# Mutating a minibinder against a cyclophilin TM1367-like protein

The target is a cyclophilin TM1367-like domain-containing protein from the TACK group.

Target sequence: MSGARIPIVVHVEGLEEVEGELHRFAAPLTVDEVVKRLPIEGFVARWQNAVYIITEIRRGVEKSVTKLEKGDIFYWSPEQALGIALSQHAAPSQTIKIGSVGRGADEISKARVGARMRIFSKNV

Starting binder: MEREFREMERIADRQGDRYLRELIAEAEYFLQKLREAIAAGDREAAENYFNNFESFMRLIRRYQNRRRHGREARRFLRLYRRLMREARRLMQ

A model of the two together, with the target as the first chain:
């Protein structure tokens, strides 16, 4: 597999691992910064129809979106956060879509606030 | 409200409880974001930050209550109540 799609795993404490991927060409600078920092860990927080973790990533808006789809992985610039959308909804301001977990969103939707979430590279 | 978080952190430090310390830091982060959202007039953001703050505070309370009893637990509960009261006041 080329570097255009980067396989990852998302694991929330107490849940099953979920496979996803980052899409380099969707937001190359943001995705490269995320990949460089994997593994990334934080406590689950919620924004209505999404879960997210606060990171040390500082990135400006690259290719912001106004809508997220279920399973979208996104970077939320004002929060310095990585998130996963649990349904289709309006994106928070300054949000960059960077990948997807697809139907893995169903497992992630079981996450409790305060559980540890870890995002890491799938070795391939 | 900074004083209350510092006192909670001291309790966590005396207990040697890094997990509790980390949860307290997360709660403080969301209260700070709540204050910022209110100052900016961003009602939607304020509600989301409040909900996250409340969730972390309730987790902290449940976690501490299972592990500790006596004077220290009662002191922690008073700090919890002060912080929750202030956060609710901000939402008025």
């Amino acid at each position: 597999m080329s570097g255009a799609r980067i396989p990852i795993v998302v694991h929330v404490e107490g849940l099953e691992e979920v496979e996803g991927e980052l899409h380099r060409f969707a937001a190359p600078l943001t995705v490269d910064e995320v990949v460089k920092r994997l593994p990334i860990e934080g406590f689950v927080a919620r924004w209505q129809n999404a879960v997210y973790i606060i990171t040390e990533i500082r990135r400006g808006v690259e290719k912001s979106v106004t809508k997220l789809e279920k399973g979208d992985i996104f970077y939320w610039s004002p929060e310095q956060a990585l998130g996963i959308a649990l349904s289709q909804h309006a994106a928070p301001s300054q949000t960059i879509k960077i990948g997807s977990v697809g139907r893995g969103a169903d497992e992630i939707s079981k996450a409790r606030v305060g559980a540890r979430m870890r995002i890491f590279s799938k070795n391939v | 409200m900074e004083r209350e978080f510092r006192e909670m952190e001291r309790i966590a430090d005396r207990q040697g409880d890094r997990y509790l310390r980390e949860l307290i830091a997360e709660a403080e982060y969301f209260l700070q974001k709540l204050r910022e959202a209110i100052a900016a007039g961003d009602r939607e953001a304020a509600e989301n930050y409040f909900n996250n703050f409340e969730s972390f505070m309730r987790l902290i309370r449940r976690y501490q209550n299972r592990r500790r009893h006596g004077r220290e637990a009662r002191r922690f509960l008073r700090l919890y109540r002060r912080l929750m009261r202030e956060a609710r006041r901000l939402m008025q």

All structures and binding outcomes here are computed predictions, not measurements.

## Y29→H + F30→Q + L31→A + Y49→R

What do these mutations do to the starting binder?

Prediction: They are expected to enhance affinity, and this variant becomes the parent, the design on which further mutations build. Binder F30 packed against target A45, Y52 and I54, whereas Q30 hydrogen-bonds to Y52. Binder R49 also bonds to Y52 and replaces tyrosine's hydrogen bond to target E79 with a salt bridge, while binder K33 loses its own. Binder H29 keeps tyrosine's contacts with target I54 and E79, and position 31 stays off the interface. Polar pairing may suit this patch, but no single mutation can be credited.

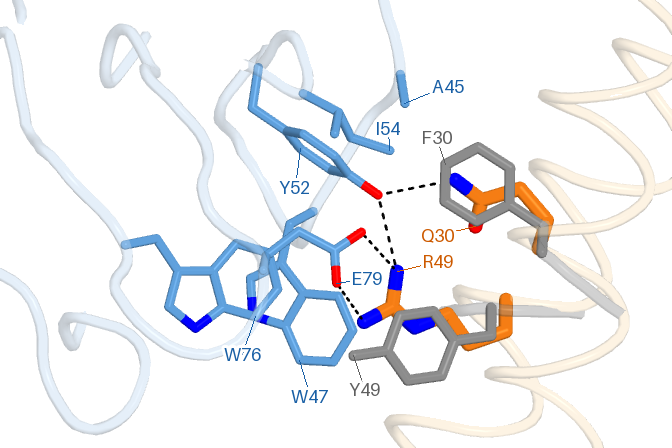
Binder Y49→R and F30→Q near target Y52, I54 and E79, with old side chains gray, new ones orange and target residues blue. Throughout, dashed lines are the polar contacts of just the one model drawn; the text counts only contacts that most of the models share.

## L23→K

How does lysine fare at this helix 2 position?

Prediction: Affinity is expected to fall sharply, so the parent stays. Binder L23 rests against target F43, and the variant cannot be placed reliably on the target. Burying a charge beside that ring may be costly.

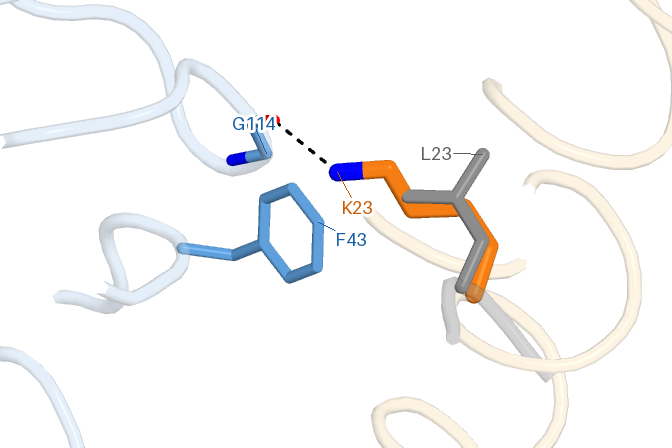
Binder L23→K beside target F43 and G114.

## L23→E

What about a negative charge there?

Prediction: Glutamate is also expected to reduce affinity greatly, and leucine is kept. The parent's packing on target F43 again gives way to an uncertain binding arrangement, suggesting that this spot disfavors charge of either sign.

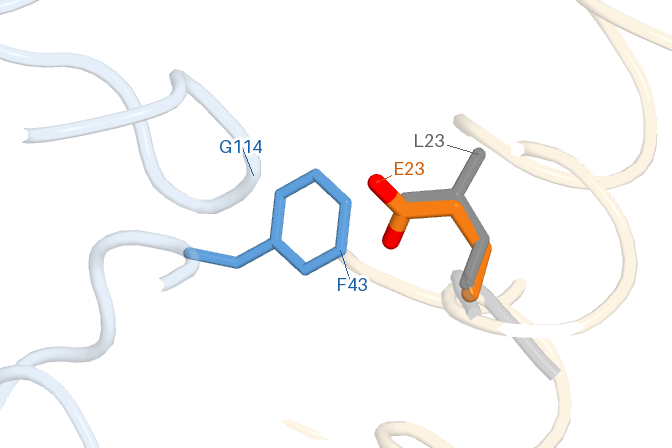
Binder L23→E, overlaid on the parent's pose, near target F43 and G114.

## E26→L

What happens when this helix 2 glutamate becomes hydrophobic?

Prediction: The mutation is expected to reduce affinity and is dropped. Leucine touches target F43 as glutamate did, but binder L23 and F56 lose that ring, and binder E22 loses its salt bridge to target R116. F56 gains contact with target A45, apparently too little to compensate.

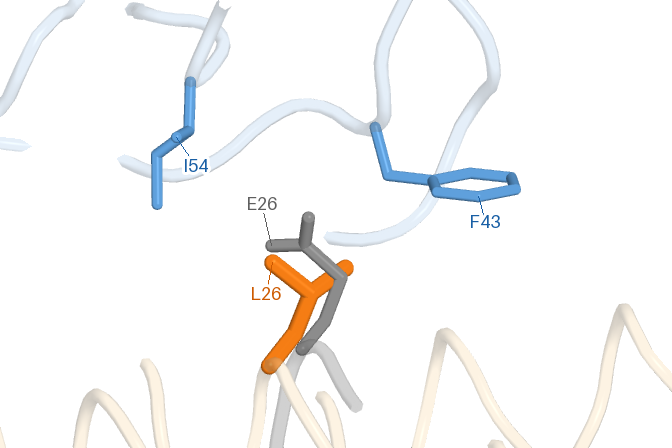
Binder E26→L near target F43 and I54.

## S55→G

What follows from removing this helix 3 side chain?

Prediction: A large loss of affinity is expected, and the parent stands. Binder S55 lies against target V113; with glycine, no dependable complex emerges. Glycine can loosen a helix, though the contacts do not establish the cause.

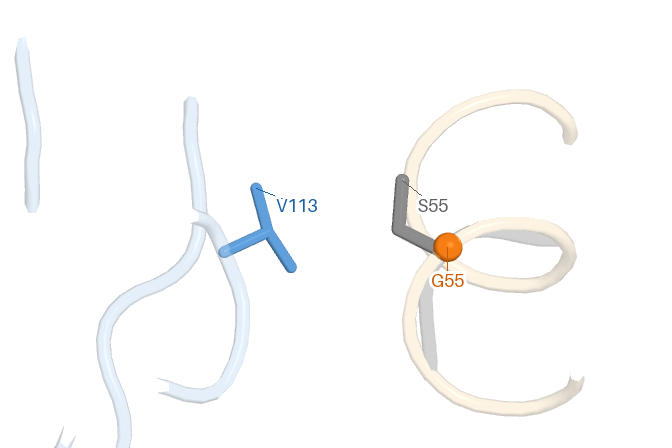
Binder S55→G, overlaid on the parent's pose, beside target V113.

## E26→N + K33→E

How do an amide and a charge reversal affect helix 2?

Prediction: The pair is expected to reduce affinity markedly and is discarded. Binder N26 still meets target F43. Binder K33 only grazed target P78 and E79, but E33 puts a negative charge near E79. Repulsion is plausible, although neither mutation is tested alone.

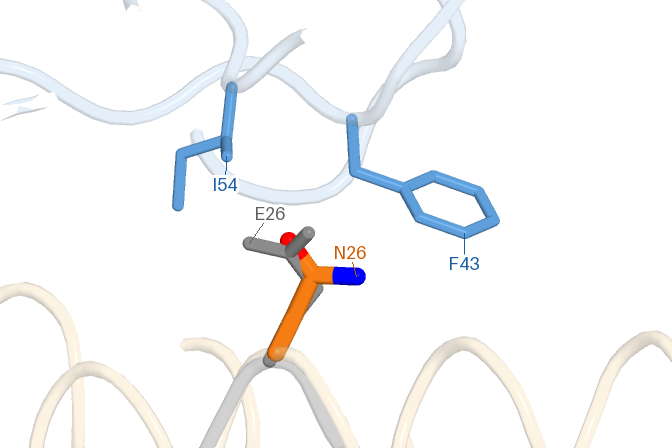
Binder E26→N near target F43 and I54.

## E26→Y + F56→D

What if helix 2 gains a ring while helix 3 trades one for an acid?

Prediction: Expected affinity drops steeply, leaving the parent in place. Binder E26 and F56 both touched target F43, with F56 also covering V113 and G114. The variant has no convincing placement, possibly because aspartate suits that nonpolar surface poorly.

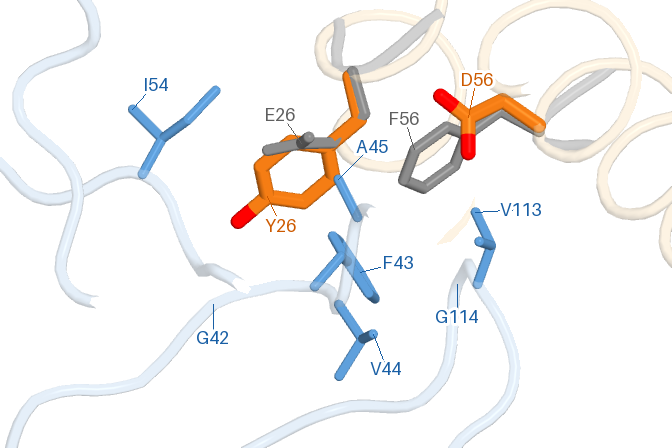
Binder E26→Y and F56→D, overlaid on the parent's pose, near target F43, V113 and G114.

## E22→R + S55→G

How does glycine 55 behave alongside arginine 22?

Prediction: Together they are expected to enhance affinity, and the variant becomes the parent. Binder R22 still packs against target F43, but the salt bridge to target R116 gives way to neighboring positive charges. Binder G55 only brushes target V113. These contacts do not explain the gain. Since S55→G alone was strongly disfavored, E22→R appears to make the difference, at least in glycine's company.

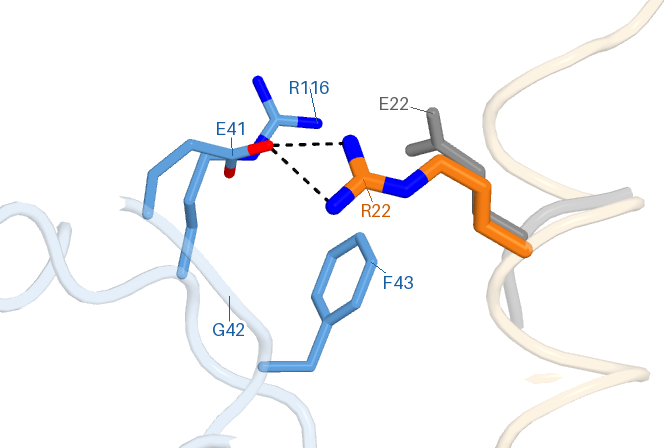
Binder E22→R near target E41, F43 and R116.

## Y19→R

What does another arginine on helix 2 do?

Prediction: It is expected to reduce affinity, so tyrosine stays. Binder R19 retains contact with target F43 and gains a salt bridge to target E13, but approaches the target's positive R116. Binder N48 also loses its hydrogen bond to the backbone of target Q48. These costs may outweigh the new bridge.

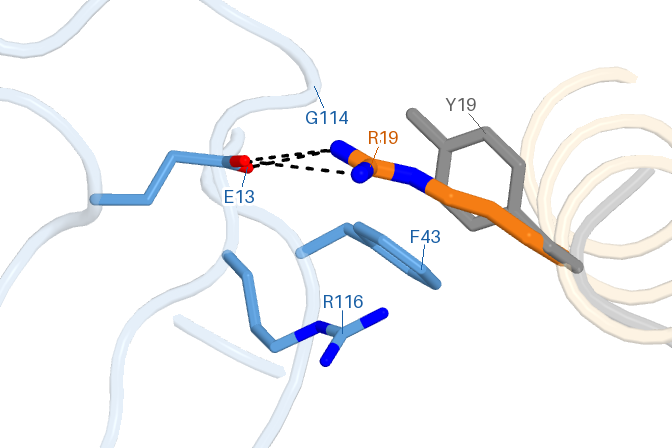
Binder Y19→R near target E13, F43 and R116.

## E26→L + L34→M + N51→D + Y80→R

How does leucine 26 fare with mutations spread across helices 2 to 4?

Prediction: Much lower affinity is expected, and the parent is retained. Binder positions 34, 51 and 80 make no lasting target contact before or after. Binder L26 touches target F43 while L23 and F56 again lose it, suggesting that leucine disturbs its neighbors' packing. The other mutations may also contribute.

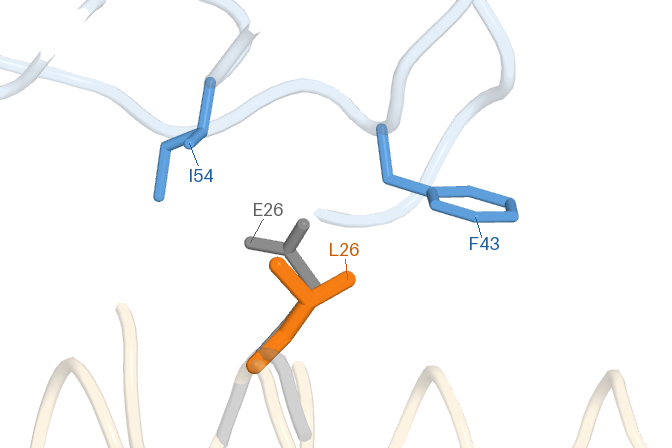
Binder E26→L beside target F43 and I54.

## Q30→P + E44→L + N48→A + F56→L

What happens with aliphatic residues at these interface positions?

Prediction: The set is expected to reduce affinity severely and is not kept. In the parent, binder Q30 hydrogen-bonds to target Y52, binder E44 and N48 bond to target Q48, and binder F56 packs against target F43. The variant finds no reliable fit. Lost hydrogen bonds, a smaller residue at 56 or proline's distortion of helix 2 could each matter.

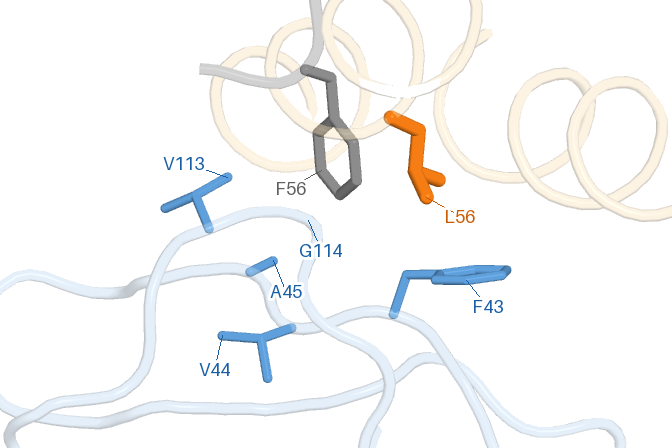
Binder F56→L near target F43, V113 and G114.

## L23→Q

What does a neutral polar side chain do at position 23?

Prediction: Glutamine is expected to enhance affinity and joins the parent. It preserves leucine's packing on target F43 and adds a hydrogen bond to the backbone of target G114. Its amide probably supplies a polar partner without the cost of burying lysine's or glutamate's charge.

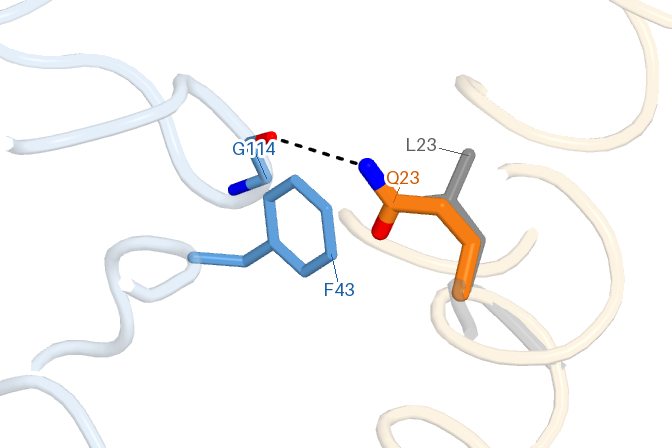
Binder L23→Q beside target F43 and G114.

## Y19→G + Q23→N + A45→S + F56→Y

What comes of trimming two side chains and adding hydroxyls to two others?

Prediction: A steep reduction in affinity is expected, so none is carried forward. Binder Y19, Q23 and F56 all touched target F43, while binder A45 met target W47. The variant's placement is uncertain, perhaps because so much changes around F43 at once.

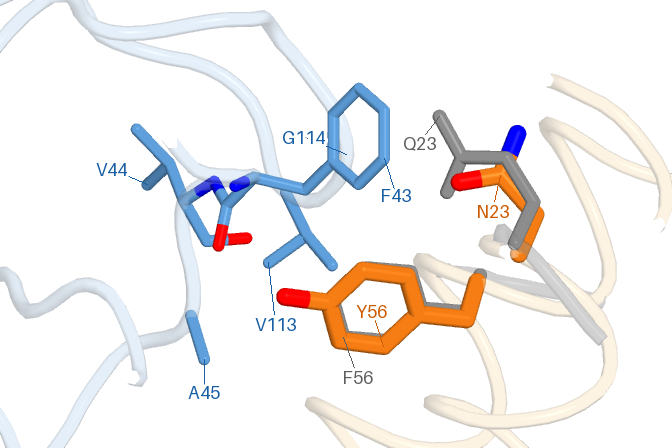
Binder F56→Y and Q23→N, overlaid on the parent's pose, near target F43, V113 and G114.

## Y19→R + N48→I

How does arginine 19 combine with isoleucine on helix 3?

Prediction: This pairing is expected to reduce affinity greatly, and the parent remains. Binder R19 again bridges to target E13 and touches F43. Binder I48 keeps asparagine's contact with target W47 and adds Q48, while binder F56 loses target A45. The contacts do not account for so large a drop.

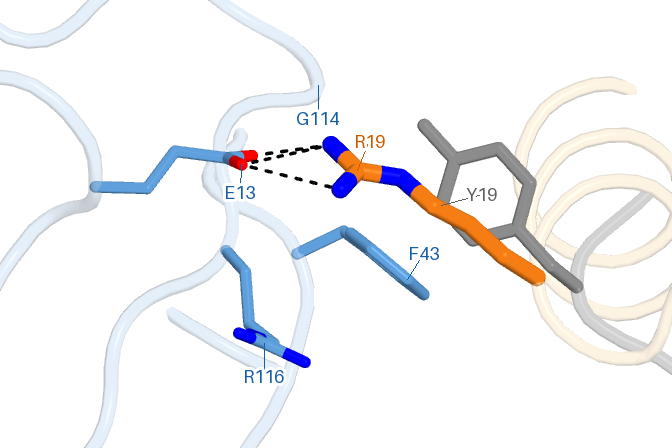
Binder Y19→R with target E13, F43 and R116.

## K33→R + F56→M + L59→R + R62→S

What results from redistributing arginines and placing methionine at 56?

Prediction: Affinity is expected to be far lower, and the variant is set aside. Binder R33 gains a salt bridge to target E79. Binder R59, where leucine simply packed on target G114, also bonds to that backbone and bridges to target E13. However, binder M56 keeps only target A45, losing F43, V113 and G114, and binder Q23 loses its hydrogen bond. The new polar contacts seemingly cannot offset those losses.

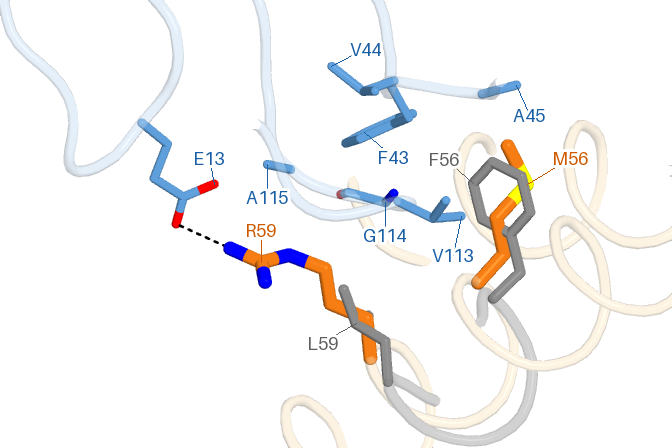
Binder F56→M and L59→R near target E13, F43, A45 and G114.

## Q23→S + R49→S + F56→L + L59→G

What if several interface side chains shrink together?

Prediction: They are expected to reduce affinity substantially, so the parent is unchanged. Binder S23 loses the bond to target G114, and S49 gives up target W47, Y52 and E79. Binder L56 retains only target F43, and G59 scarcely reaches the surface. The binder shifts, with its R22 losing target E41 and F43. Smaller residues probably fill this interface less well.

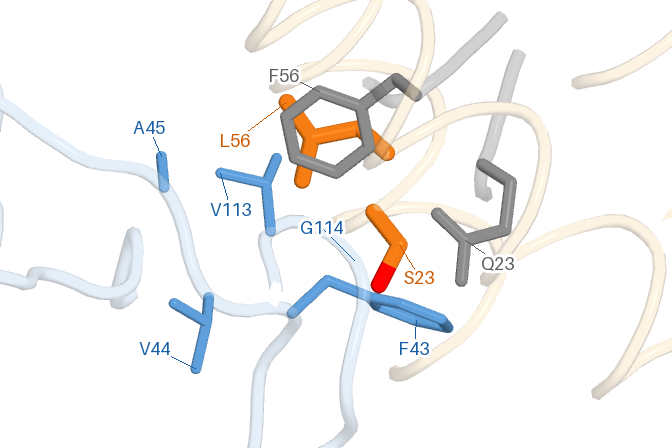
Binder F56→L and Q23→S near target F43, V113 and G114.

## R43→A + R62→D

What is the effect of replacing these helix 3 arginines?

Prediction: Expected affinity is essentially unchanged, and the parent is kept. Neither binder position contacts the target consistently before or after, which likely explains the indifference.

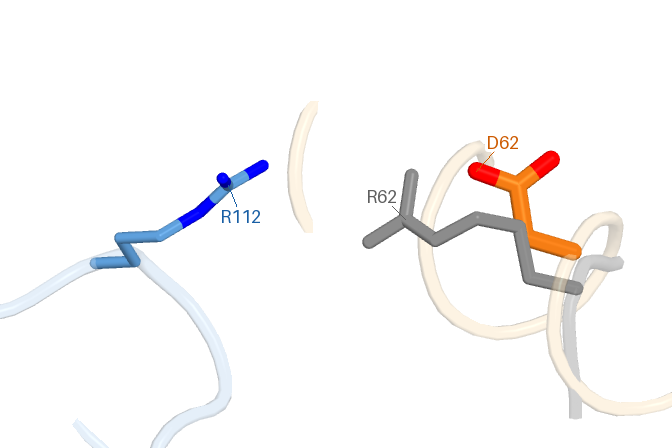
Binder R62→D with target R112.

## The resulting design

The best design is the L23→Q variant, which inherits Y29→H + F30→Q + L31→A + Y49→R and E22→R + S55→G. Its predicted affinity is far above the starting binder's, and its interface is modelled with confidence.

Final sequence: MEREFREMERIADRQGDRYLRRQIAEAEHQAQKLREAIAAGDREAAENRFNNFEGFMRLIRRYQNRRRHGREARRFLRLYRRLMREARRLMQ

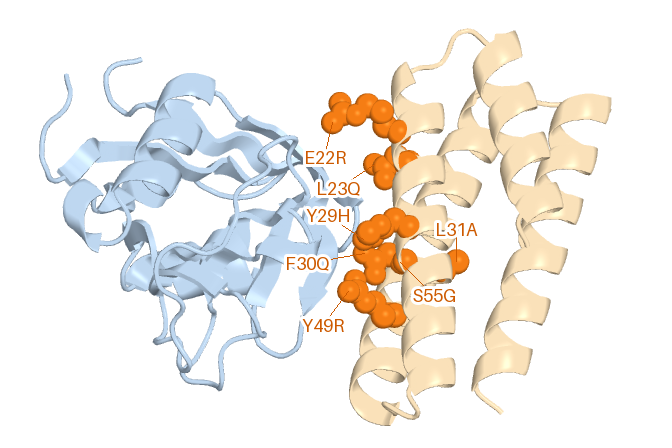
The final complex, with the target pale blue, the binder pale orange and side chains that differ from the start as orange spheres.

## What does this target want from a binder?

The predictions favor surrounding target F43 with binder Y19, R22, Q23, E26 and F56. Position 23 does best with neutral glutamine, which both packs and bonds to the backbone of target G114, while R22 adds a salt bridge to target E41. Phenylalanine at 56 spans target F43, A45, V113 and G114, with binder L59 also on G114. Every variant replacing F56 fares much worse, though each carries other mutations.

Around target Y52 and E79, the predictions favor polar partners: binder H29, Q30 and positively charged R49, introduced as a group. Binder A45, N48 and R49 cover target W47, and binder N52 bonds to the backbone of target R46.

On the binder, they disfavor charge at 23, arginine at 19, leucine at 26, glycine at 55 without R22, and possibly an acid at 33. Extra salt bridges do not guarantee higher predicted affinity, especially when packing around target F43 is lost.